Designing a minibinder against Bradyrhizobium DNA ligase

The target comes from the ATP-dependent DNA ligase of Bradyrhizobium: MFEHAAKLNFEGIISKNAQAPYRSDRNEGWWKIKTVQKGKFPVIGFIKDPTGVAALYLGKREGKDLVYMGKVGTGWSRTVSSQIRKQLDTVVSPKSKLTKPIKKPKATWVEPMFFADVEYRDITSEGLLRQSSFKGLKRK

The starting binder has 72 residues: DQLEEDYDYVRDELNKLAAEGLDSEYYEDELFDVYSLYEEAVAQPESRRKLRRYRRRLRRLLRQILRRRRQQ

All structures here, and all verdicts on binding, are computed rather than measured.

The starting binder has no reliable pose, so its D8 has no contacts to describe. Does D8->N weaken or strengthen its grip? It greatly strengthens the predicted grip, and this design becomes the incumbent, the best so far and the base for further mutations. N8, on helix 1, grazes the target's P50, T51 and R78. A neutral amide may suit this spot better than a short carboxylate, though such light contacts hardly explain so large a gain.

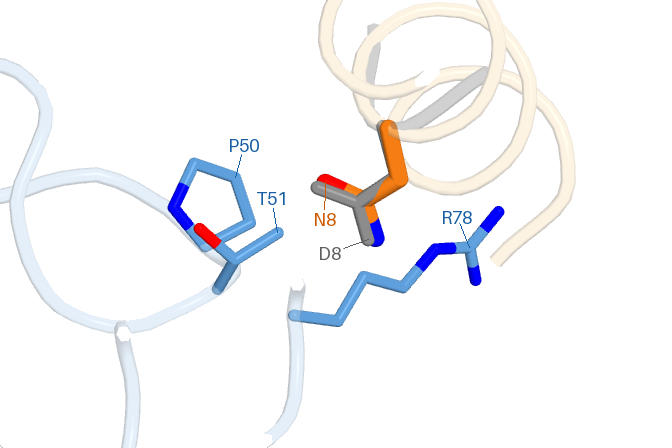
D8->N near the target's P50, T51 and R78, with the old binder overlaid on the new pose, the old side chain gray, the new one orange and target residues blue. Throughout, dashed lines are the polar contacts of just the one model drawn; the text goes by what most predictions agree on, which may be fewer bonds.

The binder's E28 hydrogen-bonds to the target's T74 and the backbone of G73, while its L58 rests on the target's F10. Is E28->D with L58->I worth pursuing? No, predicted binding is far worse, and the incumbent stays. The binder no longer finds a dependable pose. Aspartate may be too short to make those bonds, or isoleucine may fit poorly against the aromatic ring.

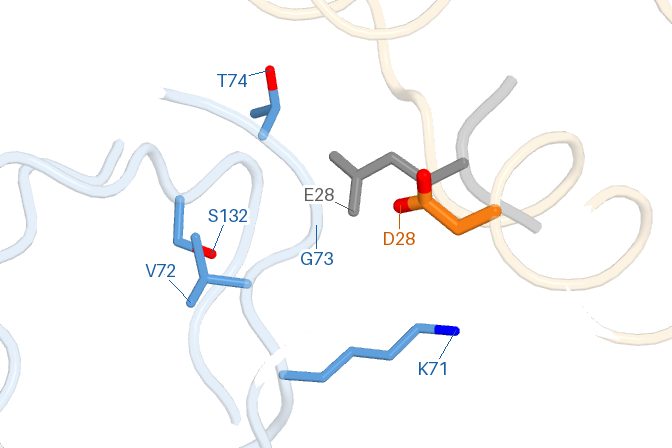
E28->D beside the target's K71, V72, G73, T74 and S132.

The binder's N8 only skims the target. Does N8->W raise, lower or preserve binding? It raises predicted binding, and W8 joins the incumbent. The tryptophan hydrogen-bonds to the target's T51 and lies against S77, R78 and S81. Its broad ring probably covers enough surface to outweigh two lost salt bridges, from the binder's R11 and D12 to the target's D49 and R78.

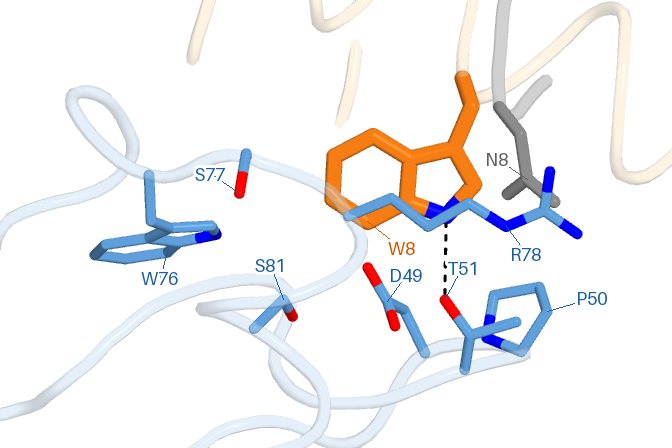
N8->W among target residues including T51, S77, R78 and S81.

The binder's D6 touches the target's F10, its R59 touches the target's L8 and I13, and its L51 has no steady partner. What happens with D6->F, L51->E and R59->Y? Predicted binding stays put, and so does the incumbent. In a shifted pose, F6 still meets the target's F10, Y59 lies on the target's N9, F10 and I13, and E51 sits near the target's like-charged E3. Any benefit from the aromatic rings may be cancelled by that repulsion and by lost packing on the target's P50.

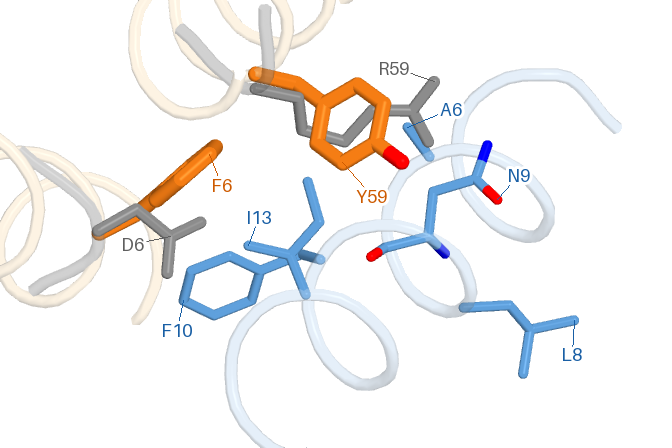
R59->Y and D6->F near the target's L8, N9, F10 and I13.

The binder's E4 contacts the target's P50 and T51 and forms a salt bridge with R78, whereas the binder's L22 and Q71 make no lasting contact. Do E4->P, L22->Y and Q71->R loosen or tighten the grip? They loosen it in the prediction and are dropped. The pose moves, P4 loses touch with the target, and Y22 and R71 merely brush the target's K32 and N27. The binder's Y7 also leaves the target's D49 and P50. Proline cannot keep the salt bridge and may reshape the start of helix 1, though it is not tested alone.

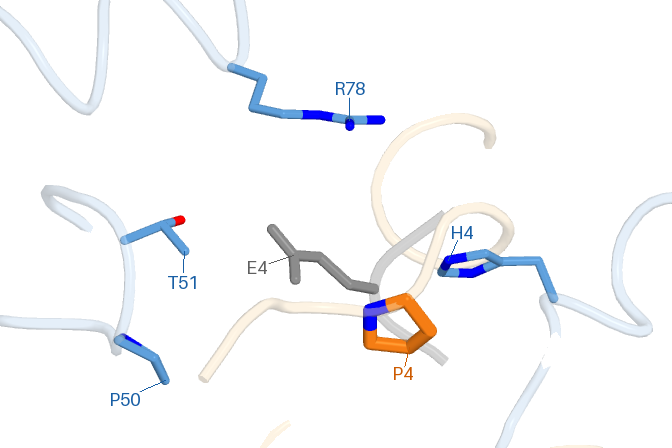
E4->P near the target's H4, P50, T51 and R78.

The binder's W8 engages the target's T51, S77, R78 and S81, and its L66 touches the target's N17. Is a design with W8->N and L66->Q worth keeping? No, it is predicted to bind worse, so the incumbent stands. The pose shifts, with N8 touching only the target's T51 and Q66 holding nothing. Giving up the ring's packing is a plausible cost, and the missing leucine contact may add to it.

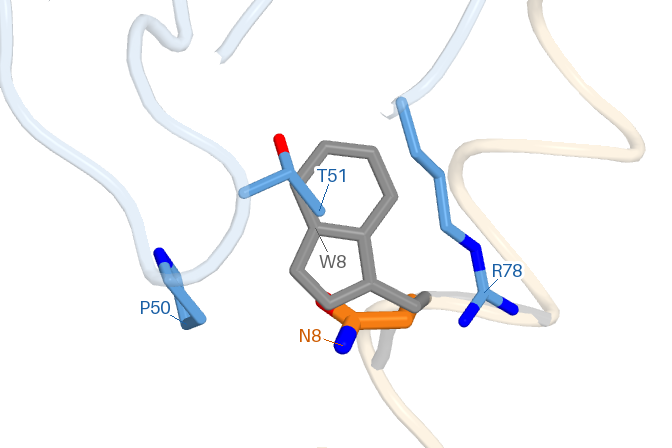
W8->N by the target's P50, T51 and R78, with the old binder overlaid on the new pose.

The binder's E28 lies against the target's G73 and T74, bonding to the G73 backbone. Will E28->Q raise, lower or preserve binding? It raises computed binding and is carried forward. Q28 keeps that packing and bond, and adds a hydrogen bond to the backbone of the target's S132. Nearby, the binder's D23 and S24 pick up the target's R121 and Q131. Glutamine has glutamate's reach but can donate hydrogen bonds as well as accept them, which probably suits this stretch of exposed backbone.

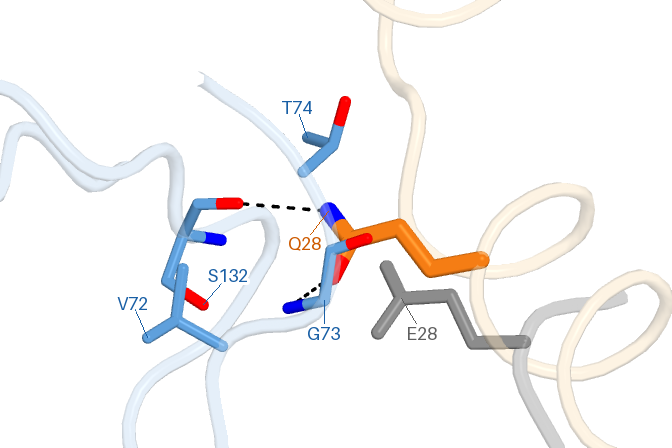
E28->Q beside the target's V72, G73, T74 and S132.

The binder's F32, on helix 2, leans on the target's I47. Does F32->H strengthen binding? No, predicted binding gets much weaker, and the incumbent keeps F32. The histidine leaves I47 to hydrogen-bond with the target's K106, and the binder's N15 loses its hold on the target's T74 and G75. In this setting, a polar contact seems a poor exchange for hydrophobic packing.

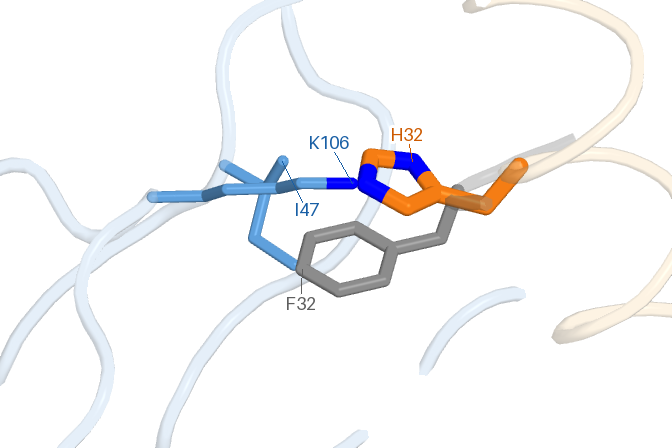
F32->H with the target's I47 and K106.

The binder's Y7 sits against the target's D49 and hydrogen-bonds to it. At the binder's far end, R68 has no regular partner and Q72 just reaches the target's E28. What do Y7->D, R68->I and Q72->Y do to binding? Predicted binding falls sharply, and the design is set aside. The pose changes, and none of the new residues holds the target. Position 7 is the likeliest cause, since it loses a well-placed ring and puts an acid where the target offers another acid.

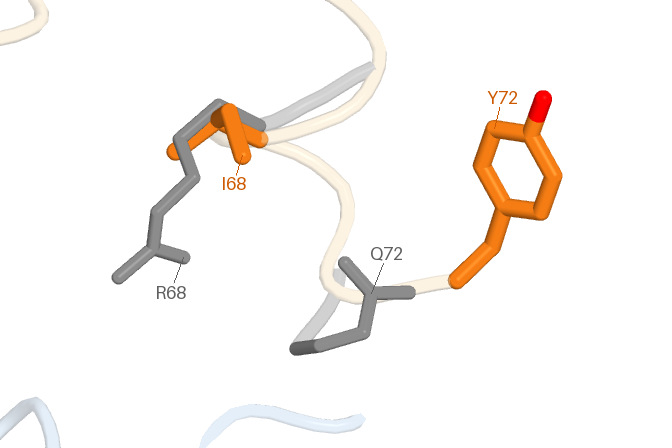
Q72->Y and R68->I, with the old binder overlaid on the new pose and no target residue near enough to draw.

In the incumbent, E4 touches the target's P50, and W8 covers the target's S77, R78 and S81. Do E4->I and W8->N weaken or strengthen the grip? They strengthen the modelled grip, making a new incumbent. I4 rests on P50, while N8 hydrogen-bonds to the target's T51 and touches R78, which regains its salt bridge with the binder's D12. Isoleucine is a natural match for a nonpolar proline ring and may explain why asparagine fares better this time, but these mutations are not separated.

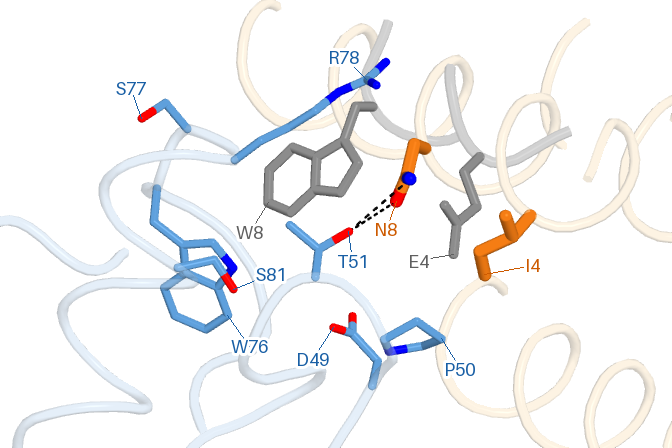
W8->N and E4->I near target residues including P50, T51, S77, R78 and S81.

The binder's N8 now bonds to the target's T51, its Y9 grazes the target's R78, and its E39 pairs with the target's K106. Is the combination of N8->A, Y9->W and E39->D worth pursuing? No, it is expected to bind far worse, and the incumbent remains. A8 still touches R78 and D39 keeps the salt bridge, but W9 finds no partner. The pose shifts, and the binder's D23 and S24 lose their polar links. Alanine's inability to make the side-chain bond to T51 may contribute.

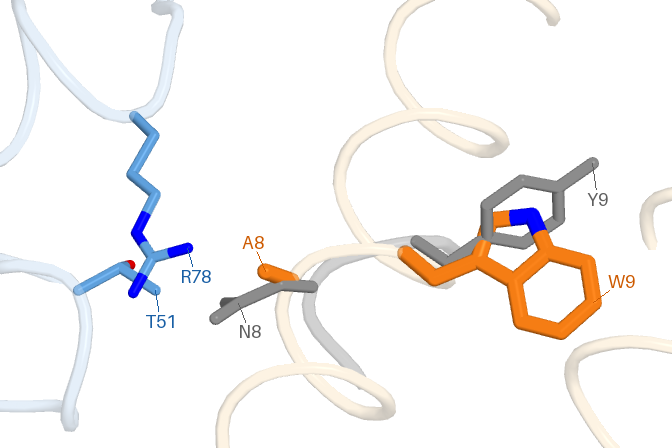
N8->A and Y9->W near the target's T51 and R78.

The binder's F32 contacts the target's I47, A55 and K71, its Y35 covers the target's D49 and P50, and its E13 has no stable contact. Do E13->Q, F32->H and Y35->I raise, lower or preserve binding? They raise predicted binding, and all three enter the incumbent. Q13 stays free, I35 touches D49, and H32 reaches the target's K106 while keeping I47, which it lost when introduced alone. The binder's Y7 gains packing on D49 and P50. Perhaps the smaller residue at 35 lets its neighbors settle, but no single mutation can take the credit.

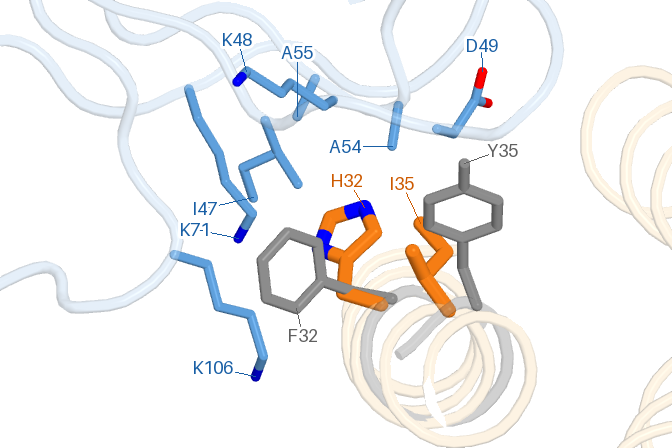
F32->H and Y35->I among target residues including I47, D49, A55, K71 and K106.

The binder's D12 forms a salt bridge with the target's R78. Does D12->Q strengthen binding? No, predicted binding stays about the same, and D12 is retained. Q12 makes no steady contact, and some packing on the target's F10 and I13 disappears. The bridge appears dispensable, perhaps because water competes well for both charges.

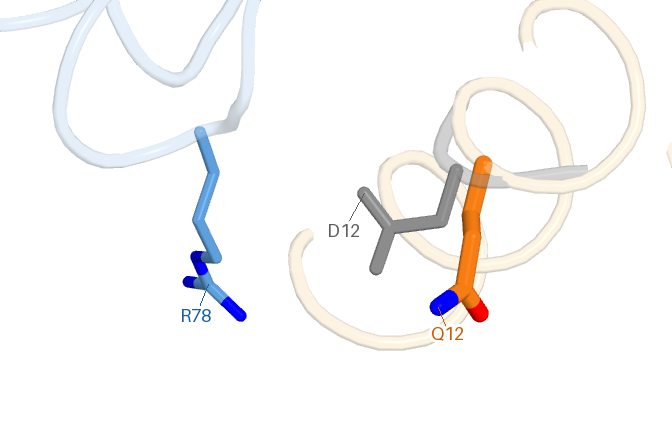
D12->Q beside the target's R78.

The binder's N8 still bonds to the target's T51 and lies against R78. What happens on introducing N8->E? Computed binding holds roughly level, so the incumbent is unchanged. E8 keeps both contacts in a shifted pose, despite approaching the target's negative D49. A new salt bridge from the binder's R11 to D49 may offset the repulsion. Negative charge alone therefore seems an insufficient explanation for the starting aspartate's poor showing.

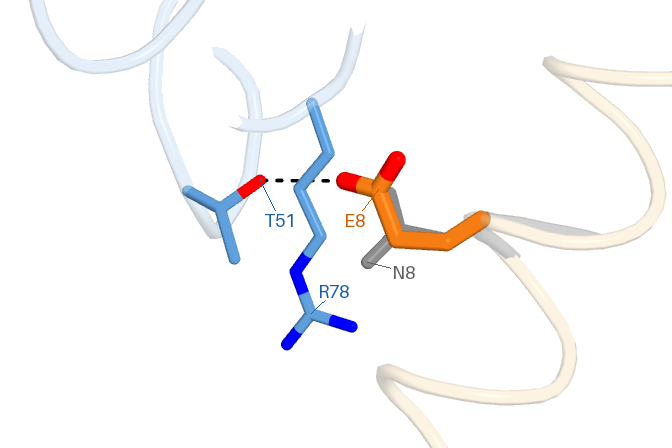
N8->E with the target's T51 and R78.

On the binder's helix 3, R55 brushes the target's L8 and R69 has no consistent partner. Would R55->I with R69->T loosen or tighten the grip? The predicted grip loosens greatly, and neither mutation is kept. Neither new residue holds the target, and the binder's N15 loses a hydrogen bond to the backbone of the target's G75. These contacts do not explain the size of the drop.

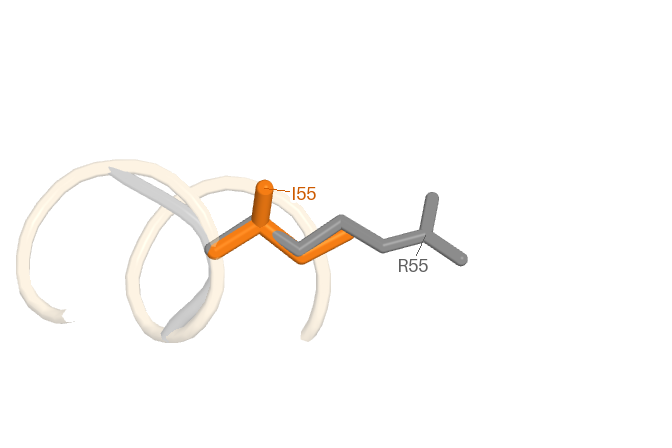
R55->I, with the old binder overlaid on the new pose and no target residue near enough to draw.

In the loop after the binder's helix 1, D23 rests against the target's Q131, while L22 makes no lasting contact. Is L22->H with D23->E worth taking further? No, the design is predicted to bind worse and is discarded. Neither H22 nor E23 engages the target, suggesting that the shorter aspartate fits this loop better. Some packing on the target's F10 and I13 also goes, but the same loss accompanies D12->Q without evident harm.

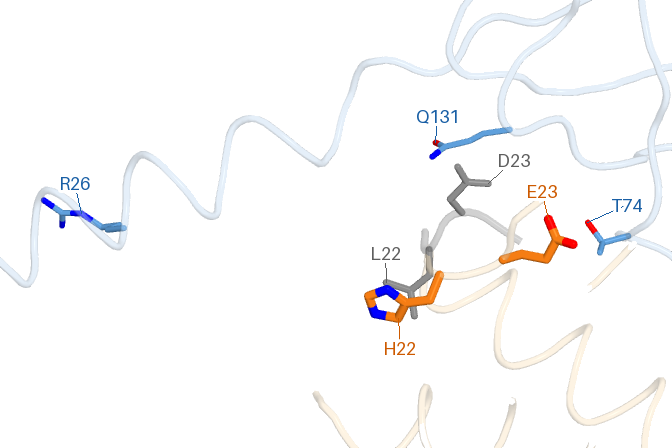
D23->E and L22->H near the target's R26, T74 and Q131.

The binder's E25 lightly touches the target's K71. Does E25->K strengthen binding? No, predicted binding is essentially unchanged, and the incumbent stays. K25 has no steady target contact. Since reversing the charge matters so little, this position probably lies at the fringe of the interface.

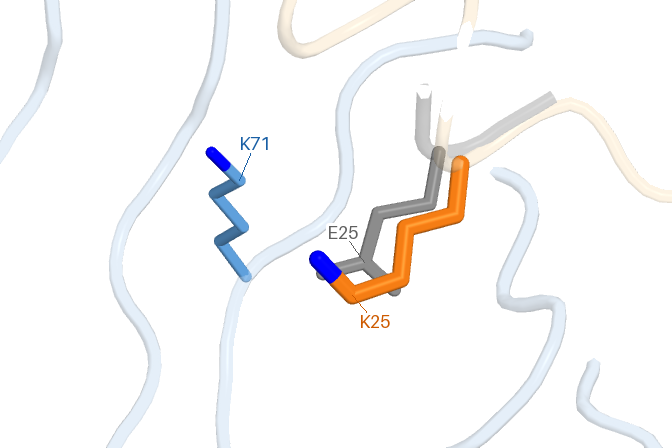
E25->K near the target's K71.

The best design overall carries E4->I, D8->N, E13->Q, E28->Q, F32->H and Y35->I. It has a confidently modelled interface and is predicted to bind far better than the start.

Its sequence is: DQLIEDYNYVRDQLNKLAAEGLDSEYYQDELHDVISLYEEAVAQPESRRKLRRYRRRLRRLLRQILRRRRQQ

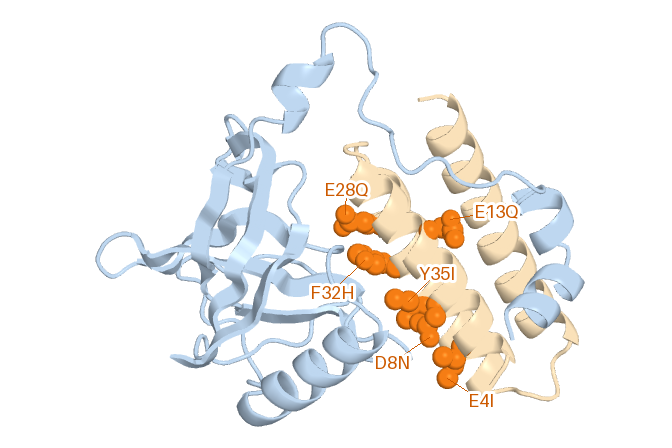
The whole final complex, with the target pale blue, the binder pale orange and the side chains that differ from the start as orange spheres.

The predictions favor a binder whose helix 1 fits closely against the target's D49, P50, T51 and R78. In the best design, the binder offers a hydrophobic I4 to P50, an aromatic hydrogen-bond donor, Y7, to D49, and a hydrogen-bonding partner at position 8 to T51. Asparagine, tryptophan and glutamate can each fill that last role, depending on their neighbors. Further along, the binder's R11 and N15 bond to the target's backbone at A54, G73, G75 and W76, although neither is tested by mutation.

On the binder's helix 2, the predictions favor a long, neutral amide at 28 for the target's backbone around G73, and a ring at 32 that stays on the target's I47. Histidine manages this in the company of Q13 and I35, but not as a lone change. On helix 3, the binder's L58, R59, L62 and R63 cover the target's hydrophobic F10 and I13. The binder's charges at 12 and 25 appear to matter little.

The clearest things to avoid in the binder are aspartate at 8 and histidine at 32 without its companions. More tentatively, because these mutations come in groups, the predictions disfavor proline at 4, aspartate at 7 or 28, alanine at 8, the histidine and glutamate pair at 22 and 23, and replacing the arginines at 55 and 69.